The chemical problem at this site on a dodecin domain-containing protein from the Patescibacteria group was its mixed surface. An antibody Fv had to cover a small hydrophobic patch between helix and strand, a loop rich in glycine and lysine, and a charged tail.

Target sequence: MTIIKIRELIGVSEKSFEDALKNIVEHETGKGKNVTGAKVISQSVSVEDGKVREYKVNAKLAYLWKEE

Starting Fv: VH: QVQLVQSGAEVKKPGASVKVSCKASGYTFTGYPINWMRQAPGQGLEWMGWIIIIFGLTTYADKFQGRVTFTLDTSISTAYMELSRLRSDDTAVYYCARQKKVGDTDIYALYIWGQGTLVTVSS VL: DVVMTQSPLSLPVTLGQPASISCRSSQSLLDDDGDTLLHWYLQKPGQSPQLLIYLASNRASGVPDRFSGSGSGTDFTLKISRVEAEDVGVYYCMQNLQTPRTFGQGTKLEIK

This is the structural model for those sequences.
Amino acid sequence: MTIIKIRELIGVSEKSFEDALKNIVEHETGKGKNVTGAKVISQSVSVEDGKVREYKVNAKLAYLWKEE
Amino acid sequence: QVQLVQSGAEVKKPGASVKVSCKASGYTFTGYPINWMRQAPGQGLEWMGWIIIIFGLTTYADKFQGRVTFTLDTSISTAYMELSRLRSDDTAVYYCARQKKVGDTDIYALYIWGQGTLVTVSS
Amino acid sequence: DVVMTQSPLSLPVTLGQPASISCRSSQSLLDDDGDTLLHWYLQKPGQSPQLLIYLASNRASGVPDRFSGSGSGTDFTLKISRVEAEDVGVYYCMQNLQTPRTFGQGTKLEIK
Repeated sequence: MTIIKIRELIGVSEKSFEDALKNIVEHETGKGKNVTGAKVISQSVSVEDGKVREYKVNAKLAYLWKEE
Repeated sequence: QVQLVQSGAEVKKPGASVKVSCKASGYTFTGYPINWMRQAPGQGLEWMGWIIIIFGLTTYADKFQGRVTFTLDTSISTAYMELSRLRSDDTAVYYCARQKKVGDTDIYALYIWGQGTLVTVSS
Repeated sequence: DVVMTQSPLSLPVTLGQPASISCRSSQSLLDDDGDTLLHWYLQKPGQSPQLLIYLASNRASGVPDRFSGSGSGTDFTLKISRVEAEDVGVYYCMQNLQTPRTFGQGTKLEIK
């Protein structure tokens, strides 16, 4: 029986949306979790002086919970 | 059976590159990261980094950044580690490993190891 | 990086006697869920490392009950109640809290 855990997180990057998502996957995997997928829910930016400052990705991460 | 089987020993000269393979069987290859470690003769274990296969996301330990590349061939469930500009202090046994859930937790630990690949760098 | 420090580095033990190995981390290994992300490995001569103790104190499958782990935070201990010939090898602690994964220097256990 396979069980998948879902956790919603916001990733942030000064570089890109792709990097923002990469940051949360890498961070969660670094804590010993087995992240197997992600679904992007939304993207947003902060703007300062007419320039994009932060890229933010709201994503649901999928974790393999009960399968080897 | 879940297994990781590595390529055979290699002898290289300084300045060359080596590519070690790690073939997985008995599980869904893309479902788990592949970790790479090495162990110099008479020395301890050193984590080189990993590849999170489903995302194609690599992390290299700072010591190896710029010299190591992790790649995949998913059609044959095989991971590769390539180390370039070899030096004599790169002589080591290189291991791939996969994590496995431990206990009734969501923590995955390094549990399944390949048999190791000796790489000897000598002039 | 989290620095893992083992002692002793060499451990000669008389067969049938107890052994104790210490591991200290440069920062707490306790995660947000209350798990202590410290594991012990045994590398027998000529073999790949094998998981011995996970989450500081839990024996991996097939590990005899003469092995026990304890500790929390930054100080950890692996104990063998009665050393057997098959216990010869190098013992490593490893932290699983963050990248890069880091190992202790290893403790070589020998029968003498």

All structures and binding outcomes here were computed predictions, not measurements. Numbering runs sequentially along each chain rather than following an antibody scheme, and "the template" means the best design going into each round.

## Round 1: heavy-chain Phe55Tyr

Phe55 in CDR-H2 lay against target Val25, Val35, Thr36, Gly37 and Ala38. In predicted binding, Phe55Tyr versus the template went to the template. The variant had no reliable pose, but a hydroxyl is plausibly costly to bury in such a nonpolar patch.

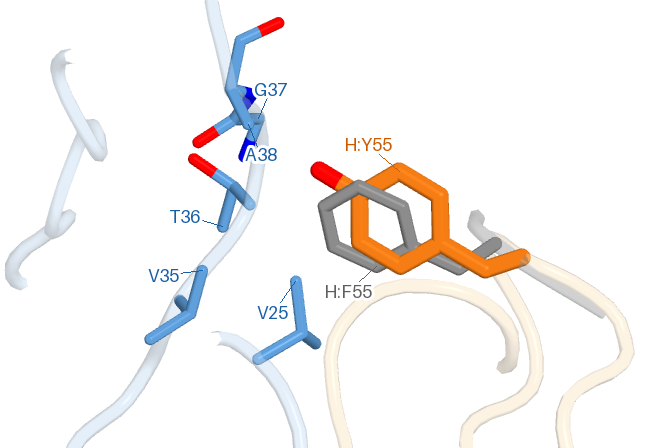
Heavy-chain Phe55Tyr, with the old side chain gray, the new one orange, and target Val25 and Val35 through Ala38 blue. Here and below, any dashes link polar atoms that lie close in one sampled model; the description keeps to bonds found in a majority of the models.

## Round 2: heavy-chain Tyr32Arg

Tyr32 in CDR-H1 rested on target Asn34 and Leu64. With Tyr32Arg, binding was expected to decrease relative to the template. The arginine could not be placed with confidence; a flexible cation may cover leucine less well than a flat ring does.

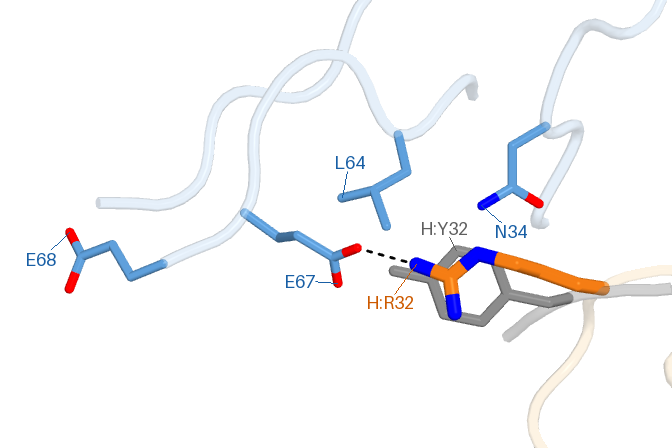
Heavy-chain Tyr32Arg with target Asn34, Leu64, Glu67 and Glu68.

## Round 3: heavy-chain Tyr108Ile

Tyr108 in CDR-H3 shared a backbone hydrogen bond with target Gly32, packed against Asn34, and reached the Leu64 backbone with its hydroxyl. Incorporating Tyr108Ile was predicted to reduce affinity. No dependable pose emerged, though isoleucine presumably lacked both the reach and the polar tip for that bridge.

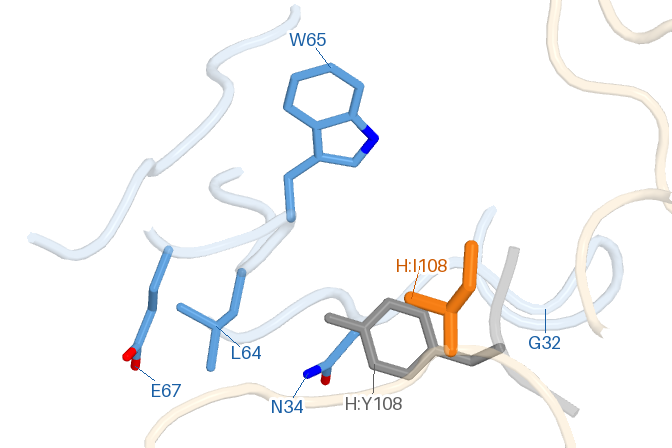
Heavy-chain Tyr108Ile with target Gly32, Asn34, Leu64, Trp65 and Glu67.

## Round 4: heavy-chain Asp106Val

Asp106 in CDR-H3 formed salt bridges with target Lys5 and Lys33 and leaned on Lys33 and Trp65. With Asp106Val in place, the modelled binder underperformed the template. Its contacts were uncertain, but taking a counter-charge away from the lysines was the likely cost.

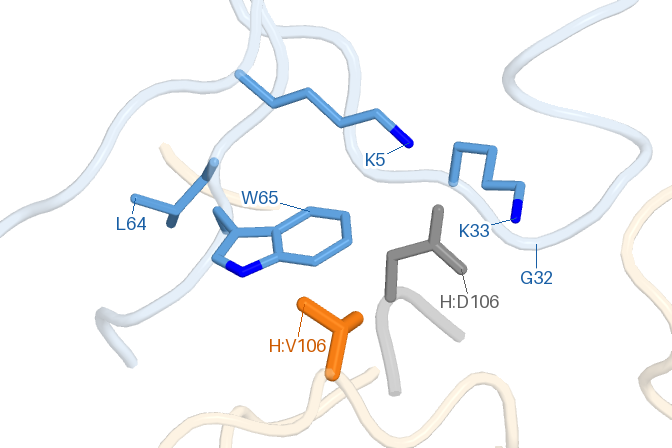
Heavy-chain Asp106Val laid onto the template's pose, with target Lys5, Lys33 and Trp65.

## Round 5: light-chain Leu97Tyr and Thr99Ala

In CDR-L3, Leu97 only grazed target Gly30 and Lys31, and Thr99 grazed Gly30. Carrying Leu97Tyr and Thr99Ala, the binder was predicted to bind far more readily, and it became the template.

Tyr97 packed against target Lys31 and hydrogen-bonded to it through its own backbone, while Ala99 stayed marginal. Light-chain Arg101 gained packing on target Gly30, and light-chain Asp32 lost its salt bridge to Lys31. An aromatic ring suits lysine's long aliphatic stem, which may explain the gain, but neither edit was tested alone.

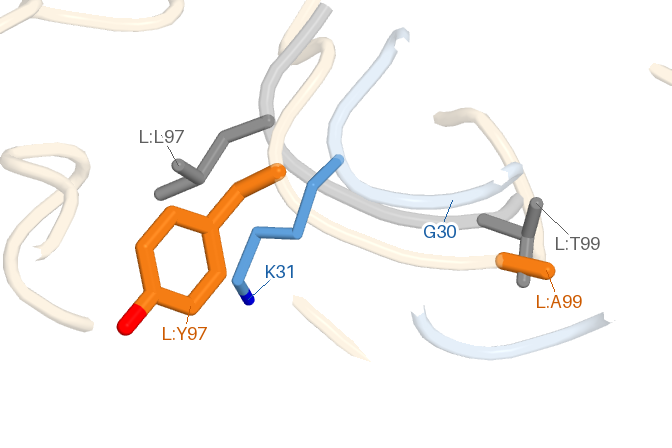
Light-chain Leu97Tyr and Thr99Ala with target Gly30 and Lys31.

## Round 6: heavy-chain Pro33Ala

Pro33 in CDR-H1 made only glancing contact with target Thr29 and Asn34. The computed consequence of Pro33Ala was much worse binding, with no trustworthy pose. Such light contacts did not explain the loss; perhaps proline's rigidity held the loop in shape.

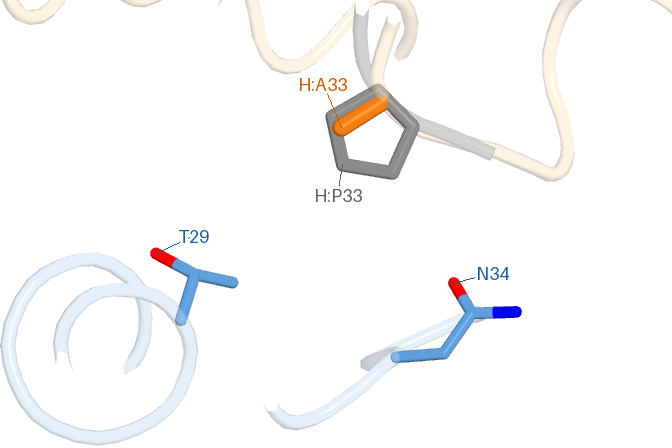
Heavy-chain Pro33Ala with target Thr29 and Asn34.

## Round 7: heavy-chain Tyr108Phe and light-chain Tyr97Val

Heavy-chain Tyr108 linked target Gly32, Asn34 and Leu64, while light-chain Tyr97 held Lys31. Setting the double edit against the template gave the template a large predicted advantage. The new contacts were unresolved, and the missing hydroxyl at 108, the missing ring at 97, or both could have been responsible.

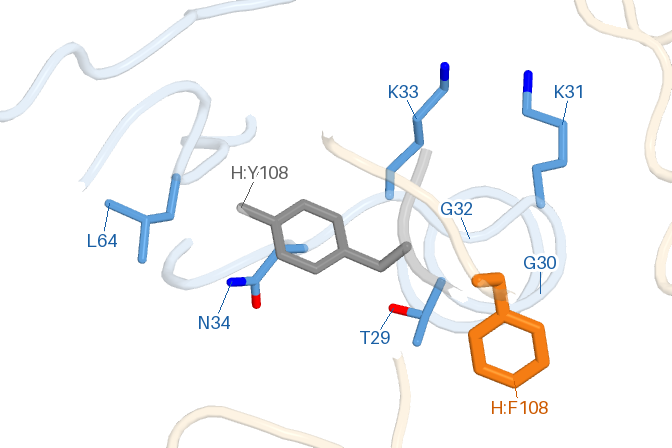
Heavy-chain Tyr108Phe with target Thr29 through Asn34 and Leu64.

## Round 8: heavy-chain Gln99Lys

Gln99 in CDR-H3 just brushed target Lys33 and Asn34. Once Gln99Lys was included, binding was expected to fall far below the template's. There was no convincing pose to inspect, but a new positive charge beside a lysine-rich loop was probably unfavorable.

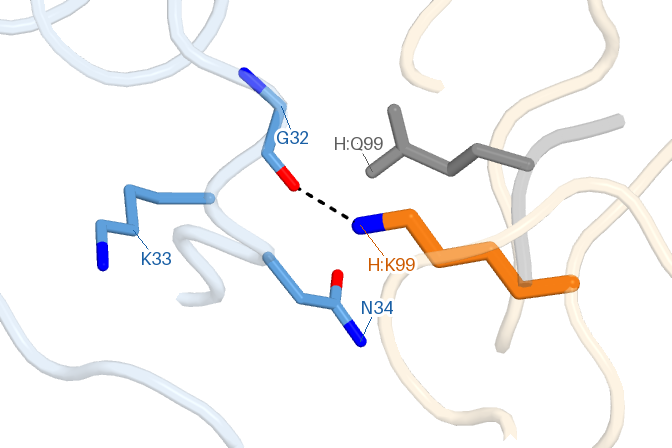
Heavy-chain Gln99Lys with target Gly32, Lys33 and Asn34.

## Round 9: heavy-chain Tyr27His and light-chain Arg101His

Heavy-chain Tyr27 in CDR-H1 had no persistent target contact, whereas light-chain Arg101 in CDR-L3 hydrogen-bonded to the backbone of target Thr29 and Gly30 and packed against Gly30. Incorporating both histidines was predicted to cut affinity sharply.

The binding geometry was uncertain. Arginine suits the free carbonyls at a helix end, and histidine may have been too short to reach them, although an effect of Tyr27His on loop shape could not be excluded.

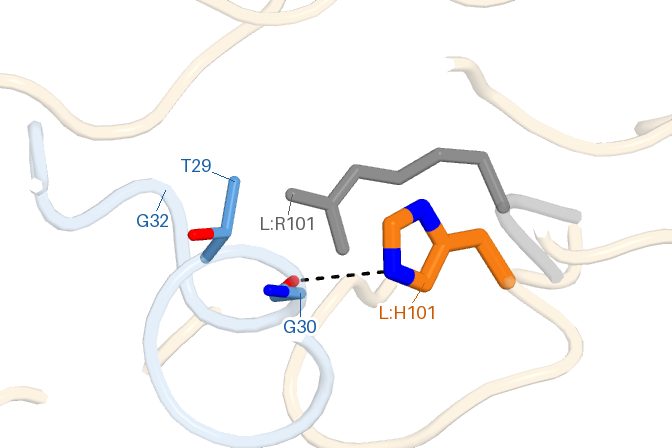
Light-chain Arg101His with target Thr29, Gly30 and Gly32.

## Round 10: heavy-chain Tyr108Leu and light-chain Asn96Ser

Heavy-chain Tyr108 spanned target Gly32, Asn34 and Leu64, and light-chain Asn96 in CDR-L3 skimmed Gly30, Lys31 and Gly32. With both edits in place, the binder was predicted to fall far short of the template, and its pose was unsettled. Leucine plausibly shared isoleucine's shortcomings, but the serine's contribution was not separable.

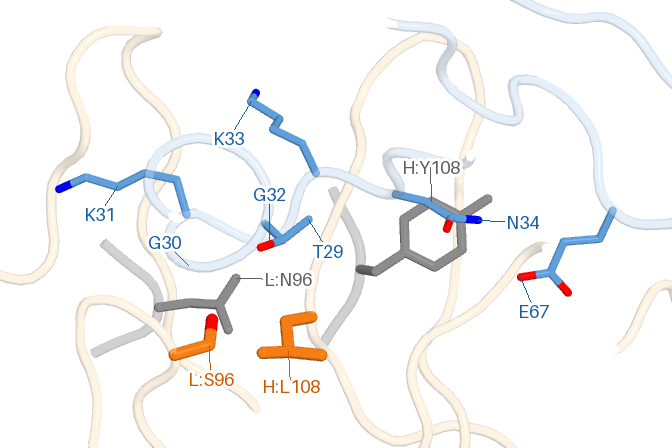
Heavy-chain Tyr108Leu and light-chain Asn96Ser with target Thr29 through Asn34 and Glu67.

## Round 11: heavy-chain Gly31Glu

Gly31 in CDR-H1 hydrogen-bonded to target Asn34 through its backbone. Given Gly31Glu, the binder was expected to engage the target much more readily, and this became the template.

Glu31 kept that bond, packed against target Leu64 and formed a salt bridge with Lys66. At the target's tail, heavy-chain Arg98 paired with Glu68 and heavy-chain Lys100 packed against it. There were costs: heavy-chain Asp104 came near the like-charged Glu67, heavy-chain Lys101 lost a backbone hydrogen bond to Glu67, and heavy-chain Asp106 lost its Lys33 salt bridge and Trp65 packing. Glutamate likely helped by offering a stem for the leucine and a charge for the lysine, where glycine had neither.

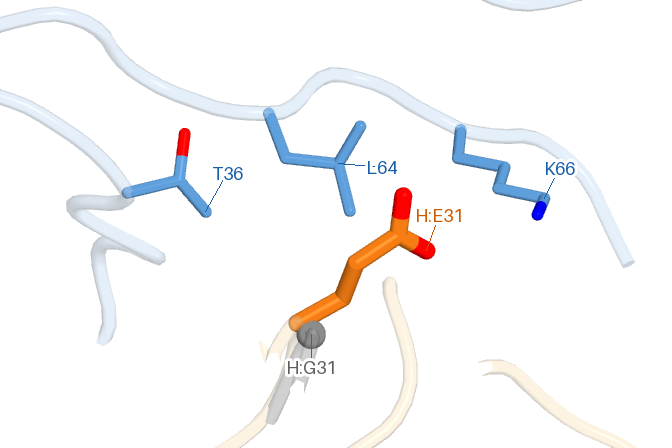
Heavy-chain Gly31Glu with target Thr36, Leu64 and Lys66.

## Round 12: heavy-chain Arg98Lys and Ile107Thr

In CDR-H3, Arg98 formed a salt bridge with target Glu68, and Ile107 lay against Lys33. The computed result of Arg98Lys plus Ile107Thr was that binding held about level, so the template stayed.

Lys98 preserved the salt bridge, and Thr107 traded packing for a hydrogen bond to Lys33. Heavy-chain Tyr32 gained a hydrogen bond to target Glu68, and light-chain Asp31 a salt bridge to Lys33. These exchanges apparently balanced out.

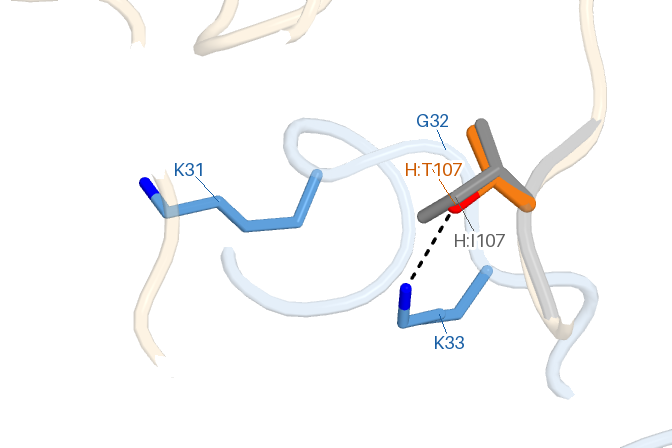
Heavy-chain Ile107Thr with target Lys31, Gly32 and Lys33.

## Round 13: heavy-chain Tyr108Phe

Besides contacting target Gly32 and Asn34, Tyr108 now hydrogen-bonded to the backbone of both Leu64 and Lys66. For Tyr108Phe alone versus the template, predicted binding heavily favored the template.

Phe108 kept the Gly32 backbone bond and packed against Gly32 and Asn34, but the Leu64 and Lys66 bonds vanished. Heavy-chain Phe55 and Lys101 lost packing on target Ala38 and Glu67 respectively, and heavy-chain Asp106 lost a hydrogen bond to Trp65, while light-chain Asp33 gained a salt bridge to target Arg7. Since only the hydroxyl was removed, it probably anchored CDR-H3 to the strand.

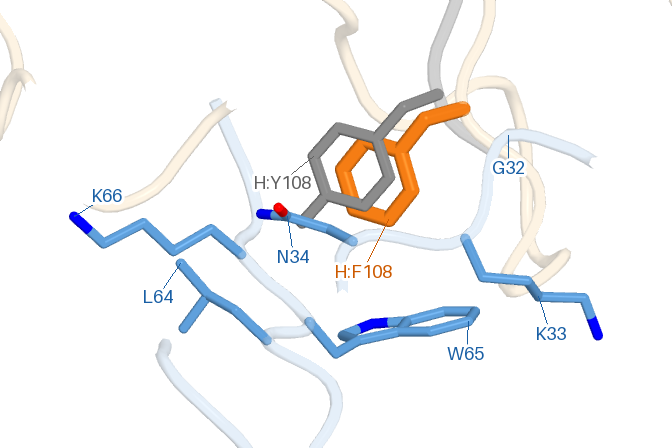
Heavy-chain Tyr108Phe with target Gly32 through Asn34 and Leu64 through Lys66.

## Round 14: heavy-chain Phe55Trp and Tyr108Leu

Phe55 covered the patch around target Val25 and Val35, and Tyr108 tied Gly32 and Asn34 to Leu64 and Lys66. With Phe55Trp and Tyr108Leu, binding was expected to drop steeply relative to the template. No reliable pose resulted. Leucine again lacked the hydroxyl, and tryptophan may have been too bulky, though it was never tested alone.

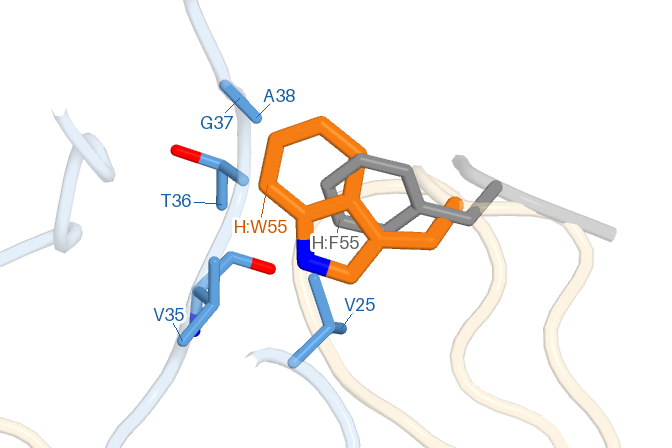
Heavy-chain Phe55Trp laid onto the template's pose, with target Val25 and Val35 through Ala38.

## Round 15: heavy-chain Thr58Ala and Tyr108Phe

Thr58 in CDR-H2 scarcely met target Lys22 and Glu26, while Tyr108 made the same loop-to-strand bridge. Incorporating Thr58Ala with Tyr108Phe was predicted to reduce affinity greatly.

Ala58 had no lasting contact, and Phe108 again kept target Gly32 and Asn34 but lost the strand bonds. The Arg7 salt bridge reappeared, the Trp65 hydrogen bond went again, and heavy-chain Leu57 and Lys100 lost packing on target Val25 and Glu68 respectively. Given round 13, the missing hydroxyl likely sufficed to explain the drop.

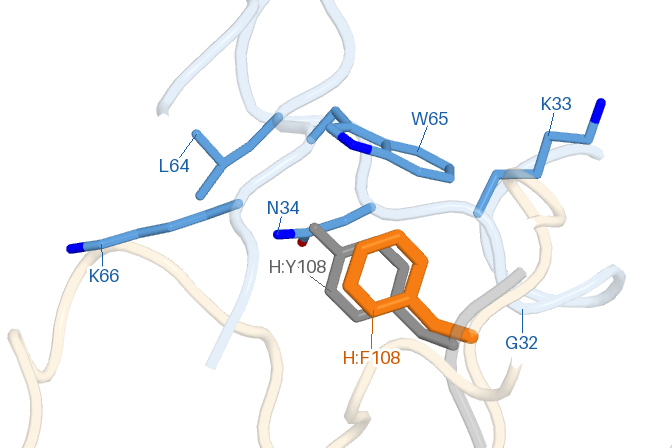
Heavy-chain Tyr108Phe with target Gly32, Asn34, Leu64, Trp65 and Lys66.

## What the predictions favored

The best design was the round 11 variant, combining light-chain Leu97Tyr and Thr99Ala with heavy-chain Gly31Glu. It had a confidently modelled interface and far better predicted binding than the start.

Its sequence: VH: QVQLVQSGAEVKKPGASVKVSCKASGYTFTEYPINWMRQAPGQGLEWMGWIIIIFGLTTYADKFQGRVTFTLDTSISTAYMELSRLRSDDTAVYYCARQKKVGDTDIYALYIWGQGTLVTVSS VL: DVVMTQSPLSLPVTLGQPASISCRSSQSLLDDDGDTLLHWYLQKPGQSPQLLIYLASNRASGVPDRFSGSGSGTDFTLKISRVEAEDVGVYYCMQNYQAPRTFGQGTKLEIK

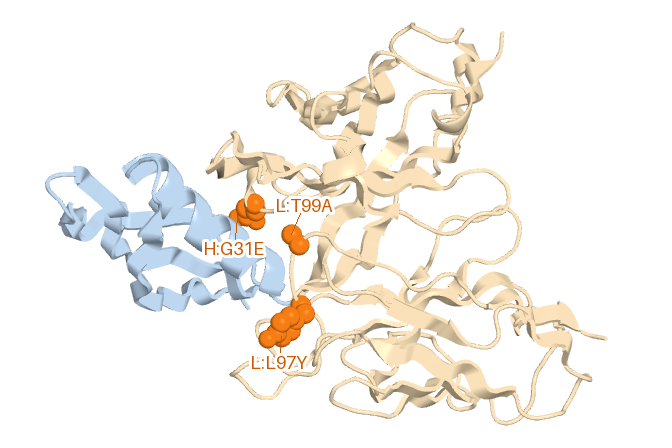
The whole final complex, with the target pale blue, the binder pale orange, and side chains that differ from the start as orange spheres.

On the heavy chain, the predictions most clearly favored tyrosine at 108, with its hydroxyl on the target's strand backbone. They also favored phenylalanine at 55 for the hydrophobic patch, tyrosine at 32 against target Leu64, proline at 33, and acids at 31 and 106 facing target lysines. Lysine at 98 and threonine at 107 were tolerated together. On the light chain, they favored Tyr97 along target Lys31, accompanied by Ala99, and Arg101 at the helix end, though that evidence came only from paired edits.

The heavy-chain changes to avoid, by these predictions, were removing the hydroxyl at 108, adding one at 55, making 106 hydrophobic, putting positive charge at 32 or 99, and assuming that a lightly touching residue such as Pro33 was free to change.